# Editing a nanobody against archaeal SRP19

A glutamate sits at one end of a strand in the archaeal signal recognition particle 19 kDa protein, with a helix bearing two lysines nearby. This patch is the target for a 126-residue nanobody.

Target sequence: MVVWPSNIDSTKSRSEGRKISLKDSVKSPKPKELIEAAKELGILISVEEKSYPSNWWQEKTRIIVLKSKRKIELLKELASKIKEIRMRKRQ

Starting nanobody: QVQLVESGGGLVQAGGSLRLSCAASGRTDLILAIGWFRQAQGKEREFVATINLVNGSTYYTNSVKGRFTISRDDATNTVYLQMNSLKPEDTAIYYCAASSTALPELFHRPEGYKYWGQGTQVTVSS

In silico complex, binder last:
């Protein structure tokens, strides 16, 4: 299952790629946070960088995760894990 | 994006020990596994050992099991290969390699690794 940071980003509209409600989303998730969250959940399979030849400035990181449950439920868990990681790092 | 630097190679007598280091820098968030390969003169590069950085699992080729140990230090982004009971057959250039996938079926194949170090020579004399 492919996951982009935008899929769980509360600053993005659904047309911009958000796949879960604003309540369940996280503000401006970074690629490193998404990678760390997927590692902690034990579902991270691979990390991919997409670069577009005509739009090199739009290089983006996405992850591939194990689809152990429905996509929406996994996205909610990833967002929740990022919130948890952010809380721990503030200590 | 990712740079890997090996160190710790050298000349050692059979039965001796060496510890190789692989220091990673750059986009280390892209690295999900680090492996060691070796290439003896006139031969193809062969798998030695890999550590899965996601779950900590380790994998070894049969000829090194019980003699070699792969480990990591996450604080320094460094992976180690402890080589004990060295044999002349272990003589090779040792390369560390990094993968952006954690699929075990790819760990023994050089094609599963996107980033490679320059190599360090290990010579085991009889």
């Amino acid at each position: 299952m492919v996951v982009w940071p935008s899929n769980i980003d509360s600053t993005k509209s659904r047309s911009e790629g958000r796949k879960i409600s604003l309540k369940d989303s996280v503000k401006s998730p970074k690629p490193k946070e998404l990678i760390e969250a997927a590692k902690e959940l034990g579902i991270l399979i691979s990390v991919e960088e997409k670069s577009y030849p005509s739009n090199w400035w739009q290089e983006k990181t996405r992850i591939i995760v194990l689809k152990s449950k429905r996509k929406i439920e996994l996205l909610k868990e990833l967002a929740s894990k990022i919130k948890e990681i952010r809380m721990r790092k503030r200590q | 994006q990712v740079q890997l630097v090996e160190s710790g190679g050298g000349l050692v007598q059979a039965g001796g020990s060496l510890r190789l280091s692989c220091a990673a820098s750059g986009r280390t968030d892209l690295i999900l596994a680090i492996g060691w390969f070796r290439q003896a003169q006139g031969k193809e590069r062969e798998f030695v050992a890999t550590i899965n950085l996601v779950n900590g699992s380790t994998y070894y080729t049969n000829s090194v099991k019980g003699r070699f140990t792969i480990s990591r230090d996450d604080a320094t982004n460094t992976v180690y290969l402890q080589m004990n009971s060295l044999k002349p057959e272990d003589t090779a250039i040792y390369y560390c390699a990094a993968s952006s996938t954690a699929l075990p079926e790819l760990f023994h194949r050089p094609e599963g690794y996107k980033y490679w170090g320059q190599g360090t020579q290990v010579t085991v004399s009889s």

Every structure here is computed, as is every verdict on whether binding rises, falls or holds; nothing is measured. Numbering runs sequentially along each chain and follows no antibody scheme.

At the start, the binder's CDR1 forms a salt bridge with that glutamate, E49, and touches the helix at K32 and I35. CDR3 pairs backbone to backbone with the target's strand at I45 and V47. Each candidate edits the parent sequence, meaning the best design so far.

## I31K

The binder's I31, in CDR1, only grazes target K39. Is the I31K variant predicted to bind more weakly than the parent sequence, or more strongly? Far more weakly, most likely. No reliable pose emerges, though repulsion between the two lysines is a plausible cause.

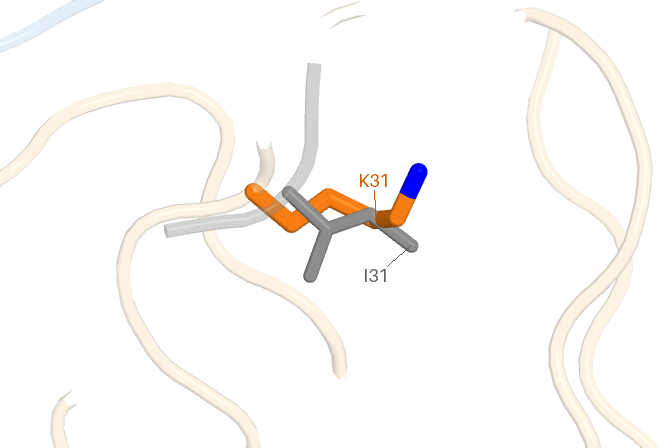
I31K laid onto the earlier pose, with the old side chain gray and the new one orange; target residues, blue in these close-ups, are too distant to appear here. Throughout, dashed lines are the polar contacts of just the one model drawn; the text follows the consensus of the predictions, so the two can differ.

## D29Y

The binder's D29, in CDR1, rests against target K32 and I35. Would ordering D29Y give me a better binder? Yes, by prediction. Tyrosine touches the same residues, but its ring probably covers isoleucine and the hydrocarbon stem of lysine better than a small carboxylate can. D29Y joins the parent sequence.

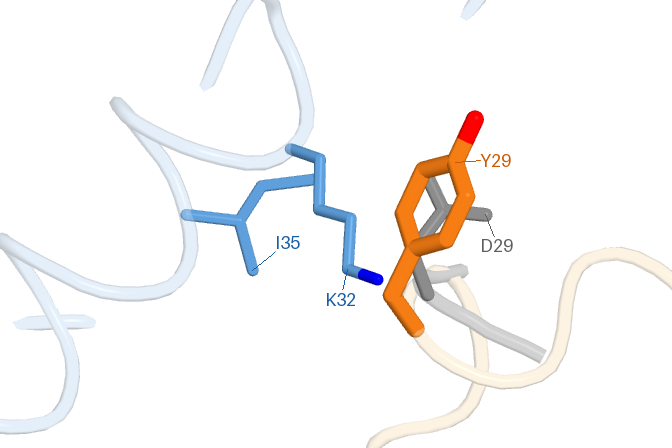
D29Y beside target K32 and I35.

## S100T

In CDR3, the binder's S100 lies against target V47 and hydrogen-bonds to its backbone. Does S100T weaken or strengthen binding? Neither; predicted binding is steady. Threonine keeps the backbone pairing with V47 and trades the other contacts for a backbone hydrogen bond to target S46. The pairing needs no particular side chain, which may explain the tie. S100 stays.

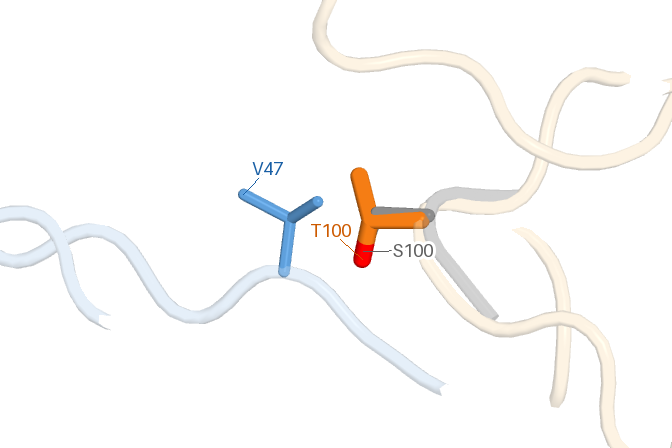
S100T beside target V47.

## Y29G

The binder's Y29 covers target K32 and I35. Briefly, what does Y29G do to binding? It is predicted to impair it severely, and the candidate has no dependable pose. Glycine removes the side chain and loosens the backbone, so both packing and loop shape may suffer.

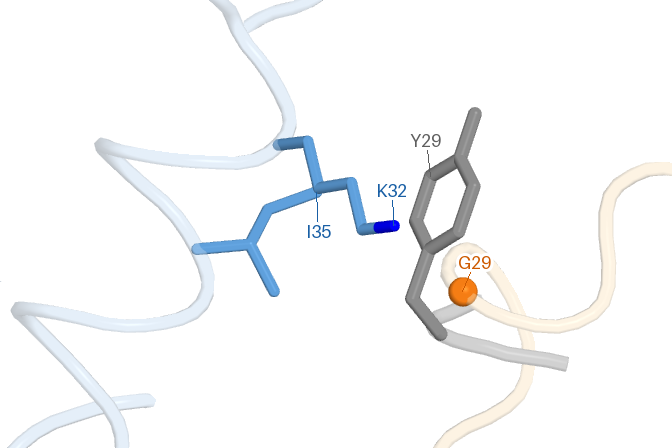
Y29G with target K32 and I35.

## T101S

In the current parent sequence, CDR3's T101 just brushes target I45 and S46. Is the T101S variant expected to bind more weakly or more strongly? Probably neither. Serine makes the same faint contacts, suggesting that threonine's methyl group adds little here. T101 is kept.

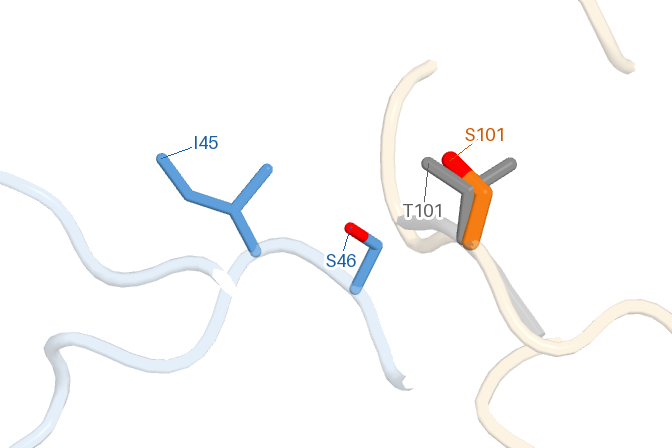
T101S near target I45 and S46.

## L32M and L103M

The binder's L32, in CDR1, nestles against target L44, S46 and V47, while its L103, in CDR3, leans on target I45. Would ordering both methionines get me a better binder? No, a much worse one is expected, with no convincing pose. Methionine is longer and more flexible than leucine and may fit poorly, but this candidate cannot say which edit is responsible.

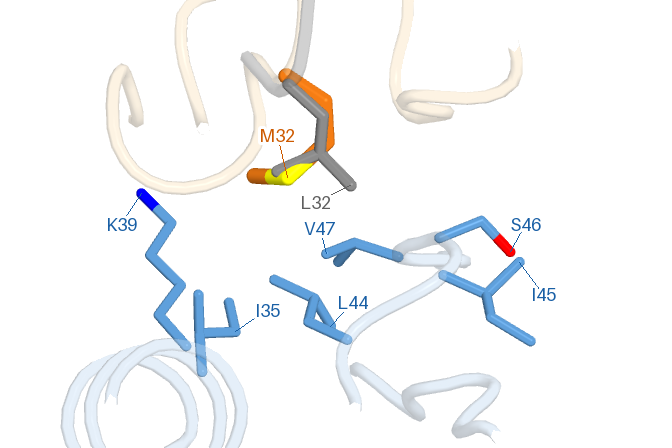
L32M among target I35, K39 and L44 through V47.

## L32Y

This edit changes only the binder's L32, the leucine against target L44, S46 and V47. Does L32Y weaken or strengthen binding? It weakens it sharply in the prediction, leaving no trustworthy pose. There is probably too little room for a rigid ring.

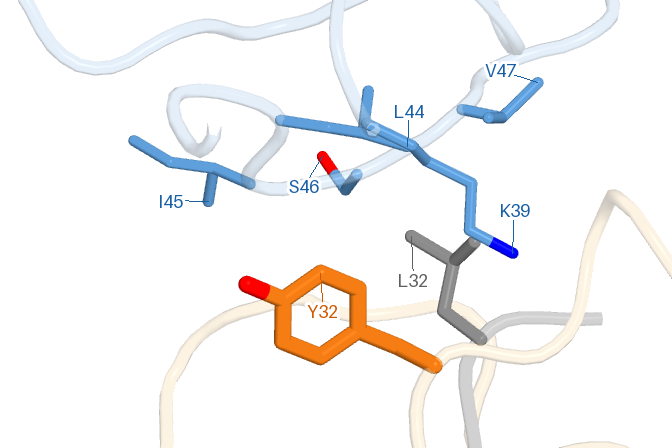
L32Y among target K39 and L44 through V47.

## L103Y

The binder's L103 contacts target I45. What is the short answer on L103Y and binding? No effect is predicted. Tyrosine also rests on I45, while the binder's S100 gains a backbone hydrogen bond to target S46 and stops packing against V47. Position 103 seems roomy enough for either side chain, and leucine remains.

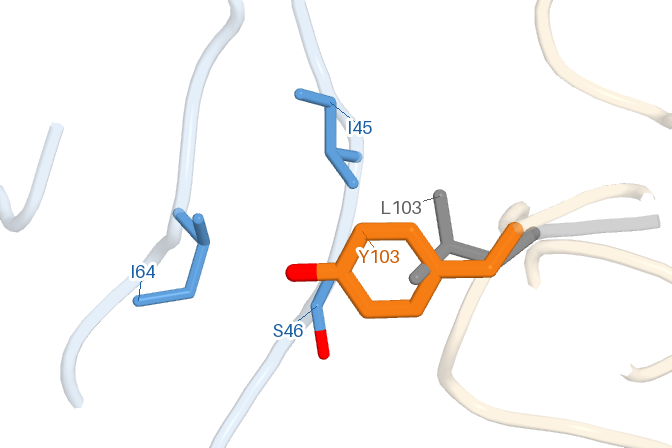
L103Y with target I45, S46 and I64.

## L30F and A102M

The binder's L30, in CDR1, touches target E49, and its A102, in CDR3, pairs with the backbone of target I45. Is a variant with L30F and A102M predicted to bind more weakly or more strongly? Roughly equally, most likely. Phenylalanine reaches target V47 as well as E49, and methionine preserves the pairing. The added bulk brings no apparent net gain, so neither edit is kept.

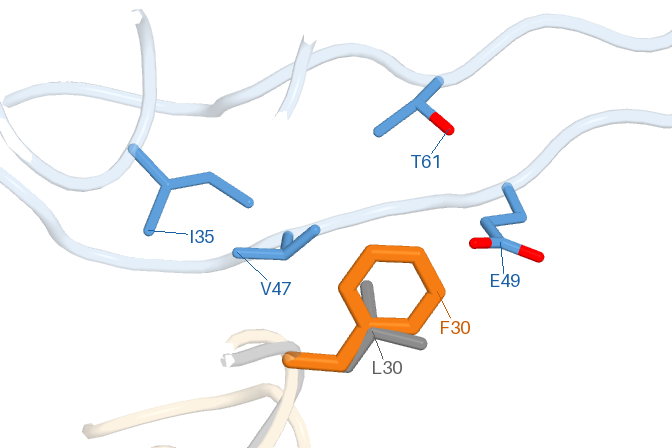
L30F with target I35, V47, E49 and T61.

## R27K and V54N

The binder's R27, in CDR1, supplies the salt bridge to target E49, and its V54, in CDR2, skims target L44. Would ordering R27K with V54N give me a better binder? No, a worse one, by computation.

Lysine keeps the bridge, asparagine meets target K39, and the binder's T101 gains a hydrogen bond to the target's I45 backbone. These contacts don't explain the decline, and either edit could be behind it.

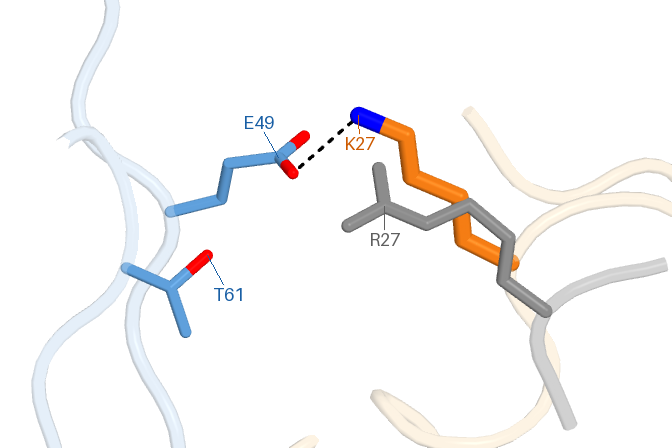
R27K with target E49 and T61.

## L30I and S100Q

The binder's L30 lies against target E49, while its S100 packs and hydrogen-bonds with target V47. Do L30I and S100Q together weaken or strengthen binding? They strengthen it, the model suggests.

Isoleucine packs against V47 instead of E49, plausibly a better match for a hydrophobic side chain. Glutamine gives up the packing on V47 but keeps the hydrogen bonds, and its backbone adds one to target S46. Neither edit can take the credit alone, and both enter the parent sequence.

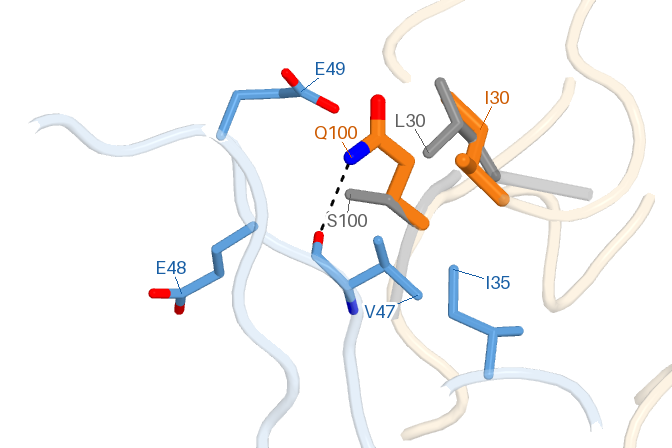
S100Q and L30I with target I35, V47, E48 and E49.

## Y29D

The binder's Y29 still sits on target K32 and I35. In brief, how does Y29D affect binding? It impairs it, according to the prediction. Aspartate holds on to K32 but loses I35. Covering the helix's hydrophobic surface appears to matter more than offering its lysine an opposite charge.

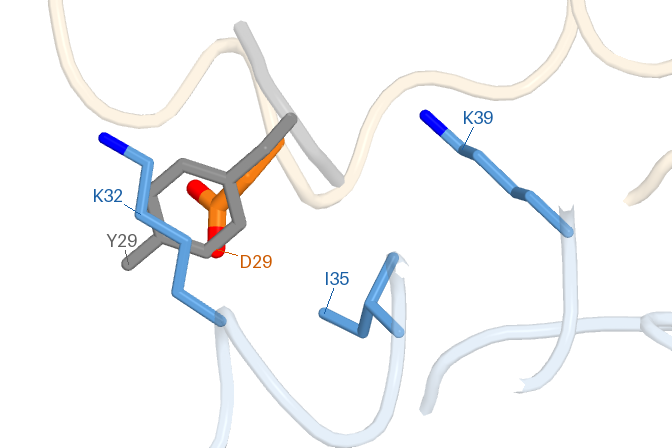
Y29D with target K32, I35 and K39.

## T101L

In this parent sequence, the binder's T101 packs against target S46 and hydrogen-bonds to it. Is the T101L variant computed to bind more weakly or more strongly? More weakly, most likely.

Leucine has no hydroxyl and only grazes target I45 and S46. New packing by the binder's V54 on target L44, and by its A102 on target I45, apparently fails to compensate. Given the earlier tie with serine, a small polar residue seems to suit this spot.

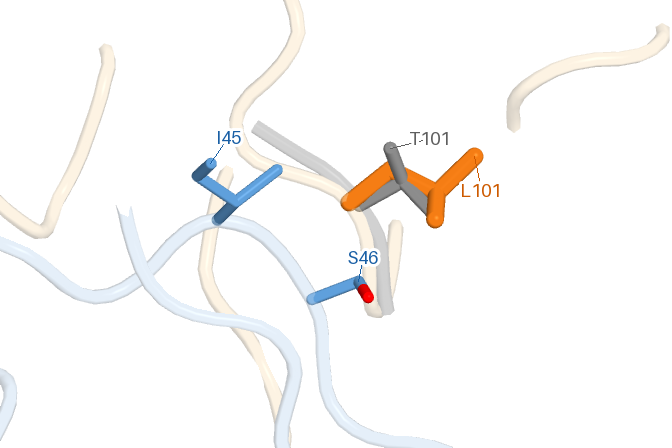
T101L near target I45 and S46.

## L32N

The binder's L32 remains against target L44, S46 and V47. Would ordering L32N get me a better binder? No, a far worse one is predicted, without a credible pose. Asparagine is close to leucine in shape, so the likely cost is burying a polar amide among hydrophobic neighbors.

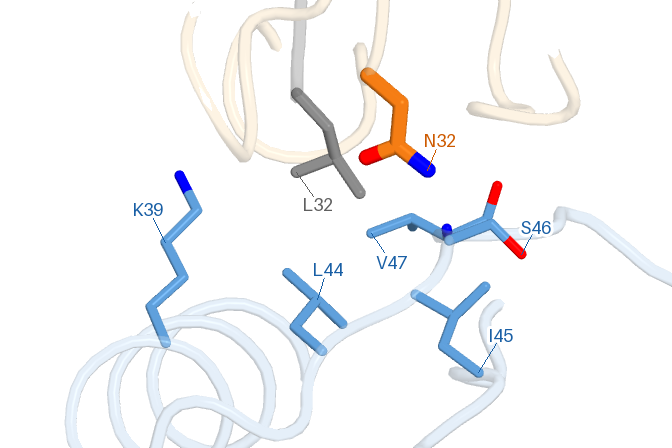
L32N among target K39 and L44 through V47.

## Q100E

The binder's Q100 hydrogen-bonds with target S46 and the backbone of V47. Does Q100E weaken or strengthen binding? It is expected to weaken it. The backbone pairing survives, but the additional bond to V47 disappears. Glutamate also brings negative charge near target E48, which may be the greater problem.

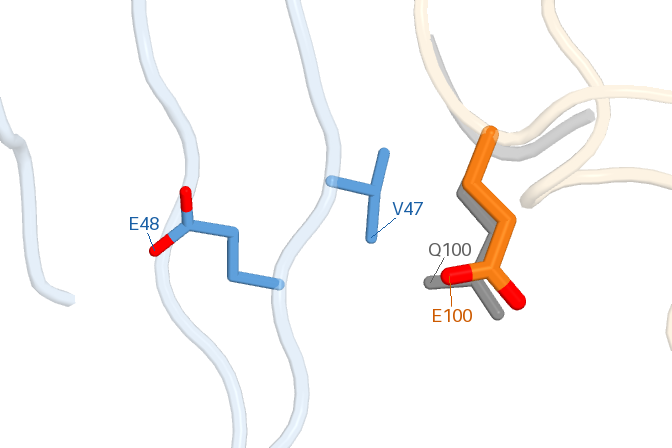
Q100E with target V47 and E48.

## Q100L

The same binder glutamine, bonded to target S46 and V47, now becomes leucine. Briefly, what does Q100L mean for binding? No real change is predicted, so Q100 stays.

Leucine retains the backbone pairing with V47 and packs against it, while the other hydrogen bonds go. Those bonds therefore look replaceable, which points toward charge as glutamate's difficulty.

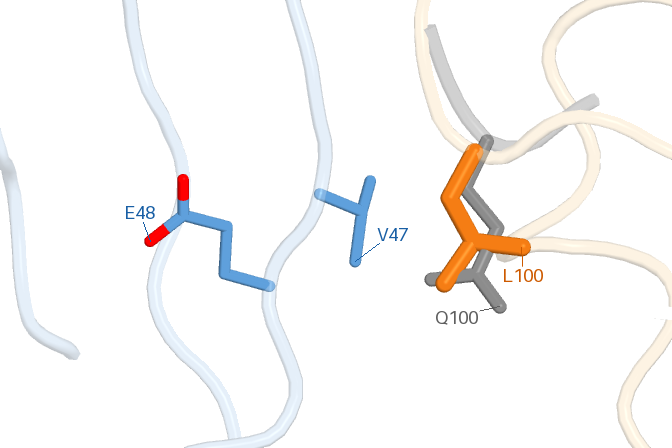
Q100L with target V47 and E48.

## L32A

L32A trims the binder leucine that touches target L44, S46 and V47. Is this variant predicted to bind more weakly than the parent sequence, or more strongly? More strongly, most likely.

Alanine itself only brushes target I45. However, the binder's I31 gains a backbone hydrogen bond to target K39, and its V54 now packs against target K39 and G42. A small nonpolar side chain probably lets CDR1 and CDR2 settle closer to the helix. L32A is carried forward.

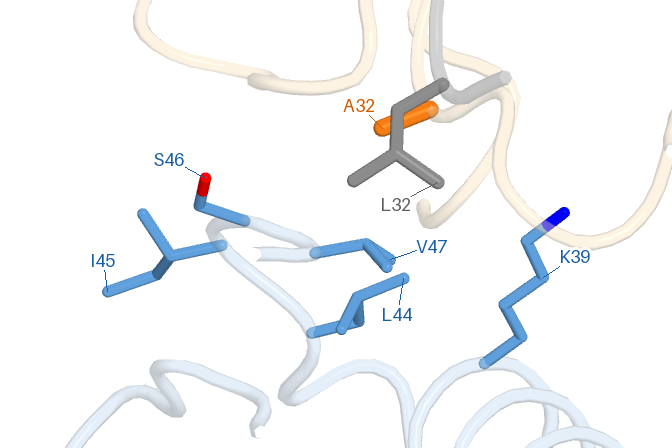
L32A among target K39 and L44 through V47.

## What this target wants from a binder

The best design overall carries D29Y, L30I, L32A and S100Q. It is predicted to bind far better than the starting nanobody, with moderate confidence in the modelled interface.

Final nanobody: QVQLVESGGGLVQAGGSLRLSCAASGRTYIIAAIGWFRQAQGKEREFVATINLVNGSTYYTNSVKGRFTISRDDATNTVYLQMNSLKPEDTAIYYCAASQTALPELFHRPEGYKYWGQGTQVTVSS

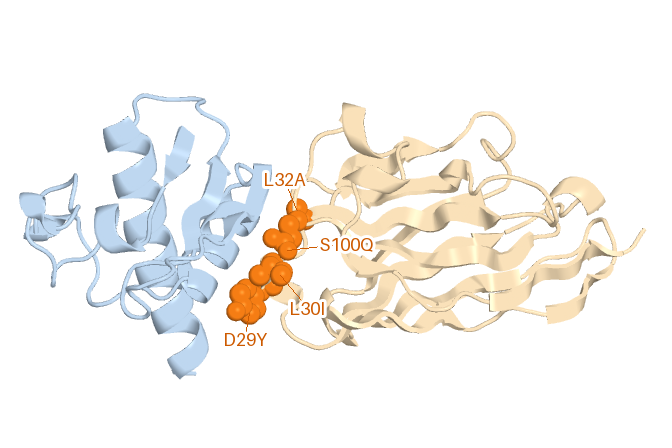
The final complex, with the target pale blue, the binder pale orange and side chains that differ from the start as orange spheres.

Along the target's strand, the predictions favor CDR3 backbone pairing, from binder position 100 to V47 and from 102 to I45. Position 100 accepts several uncharged side chains, 101 prefers a small hydroxyl-bearing one next to target S46, and 103 takes leucine or tyrosine against target I45.

In CDR1, they favor tyrosine at 29 over target K32 and I35, and alanine at 32, which seems to let the binder's I31 and V54 engage target K39. The best design also has a hydrophobic residue at 30 against target V47 and keeps R27 bridged to target E49, though neither position is tested alone.

The binder edits to avoid, by these predictions, are lysine at 31, glycine or aspartate at 29, tyrosine or asparagine at 32, glutamate at 100 and leucine at 101. The pairs L32M with L103M and R27K with V54N also fare poorly, with the blame unassigned.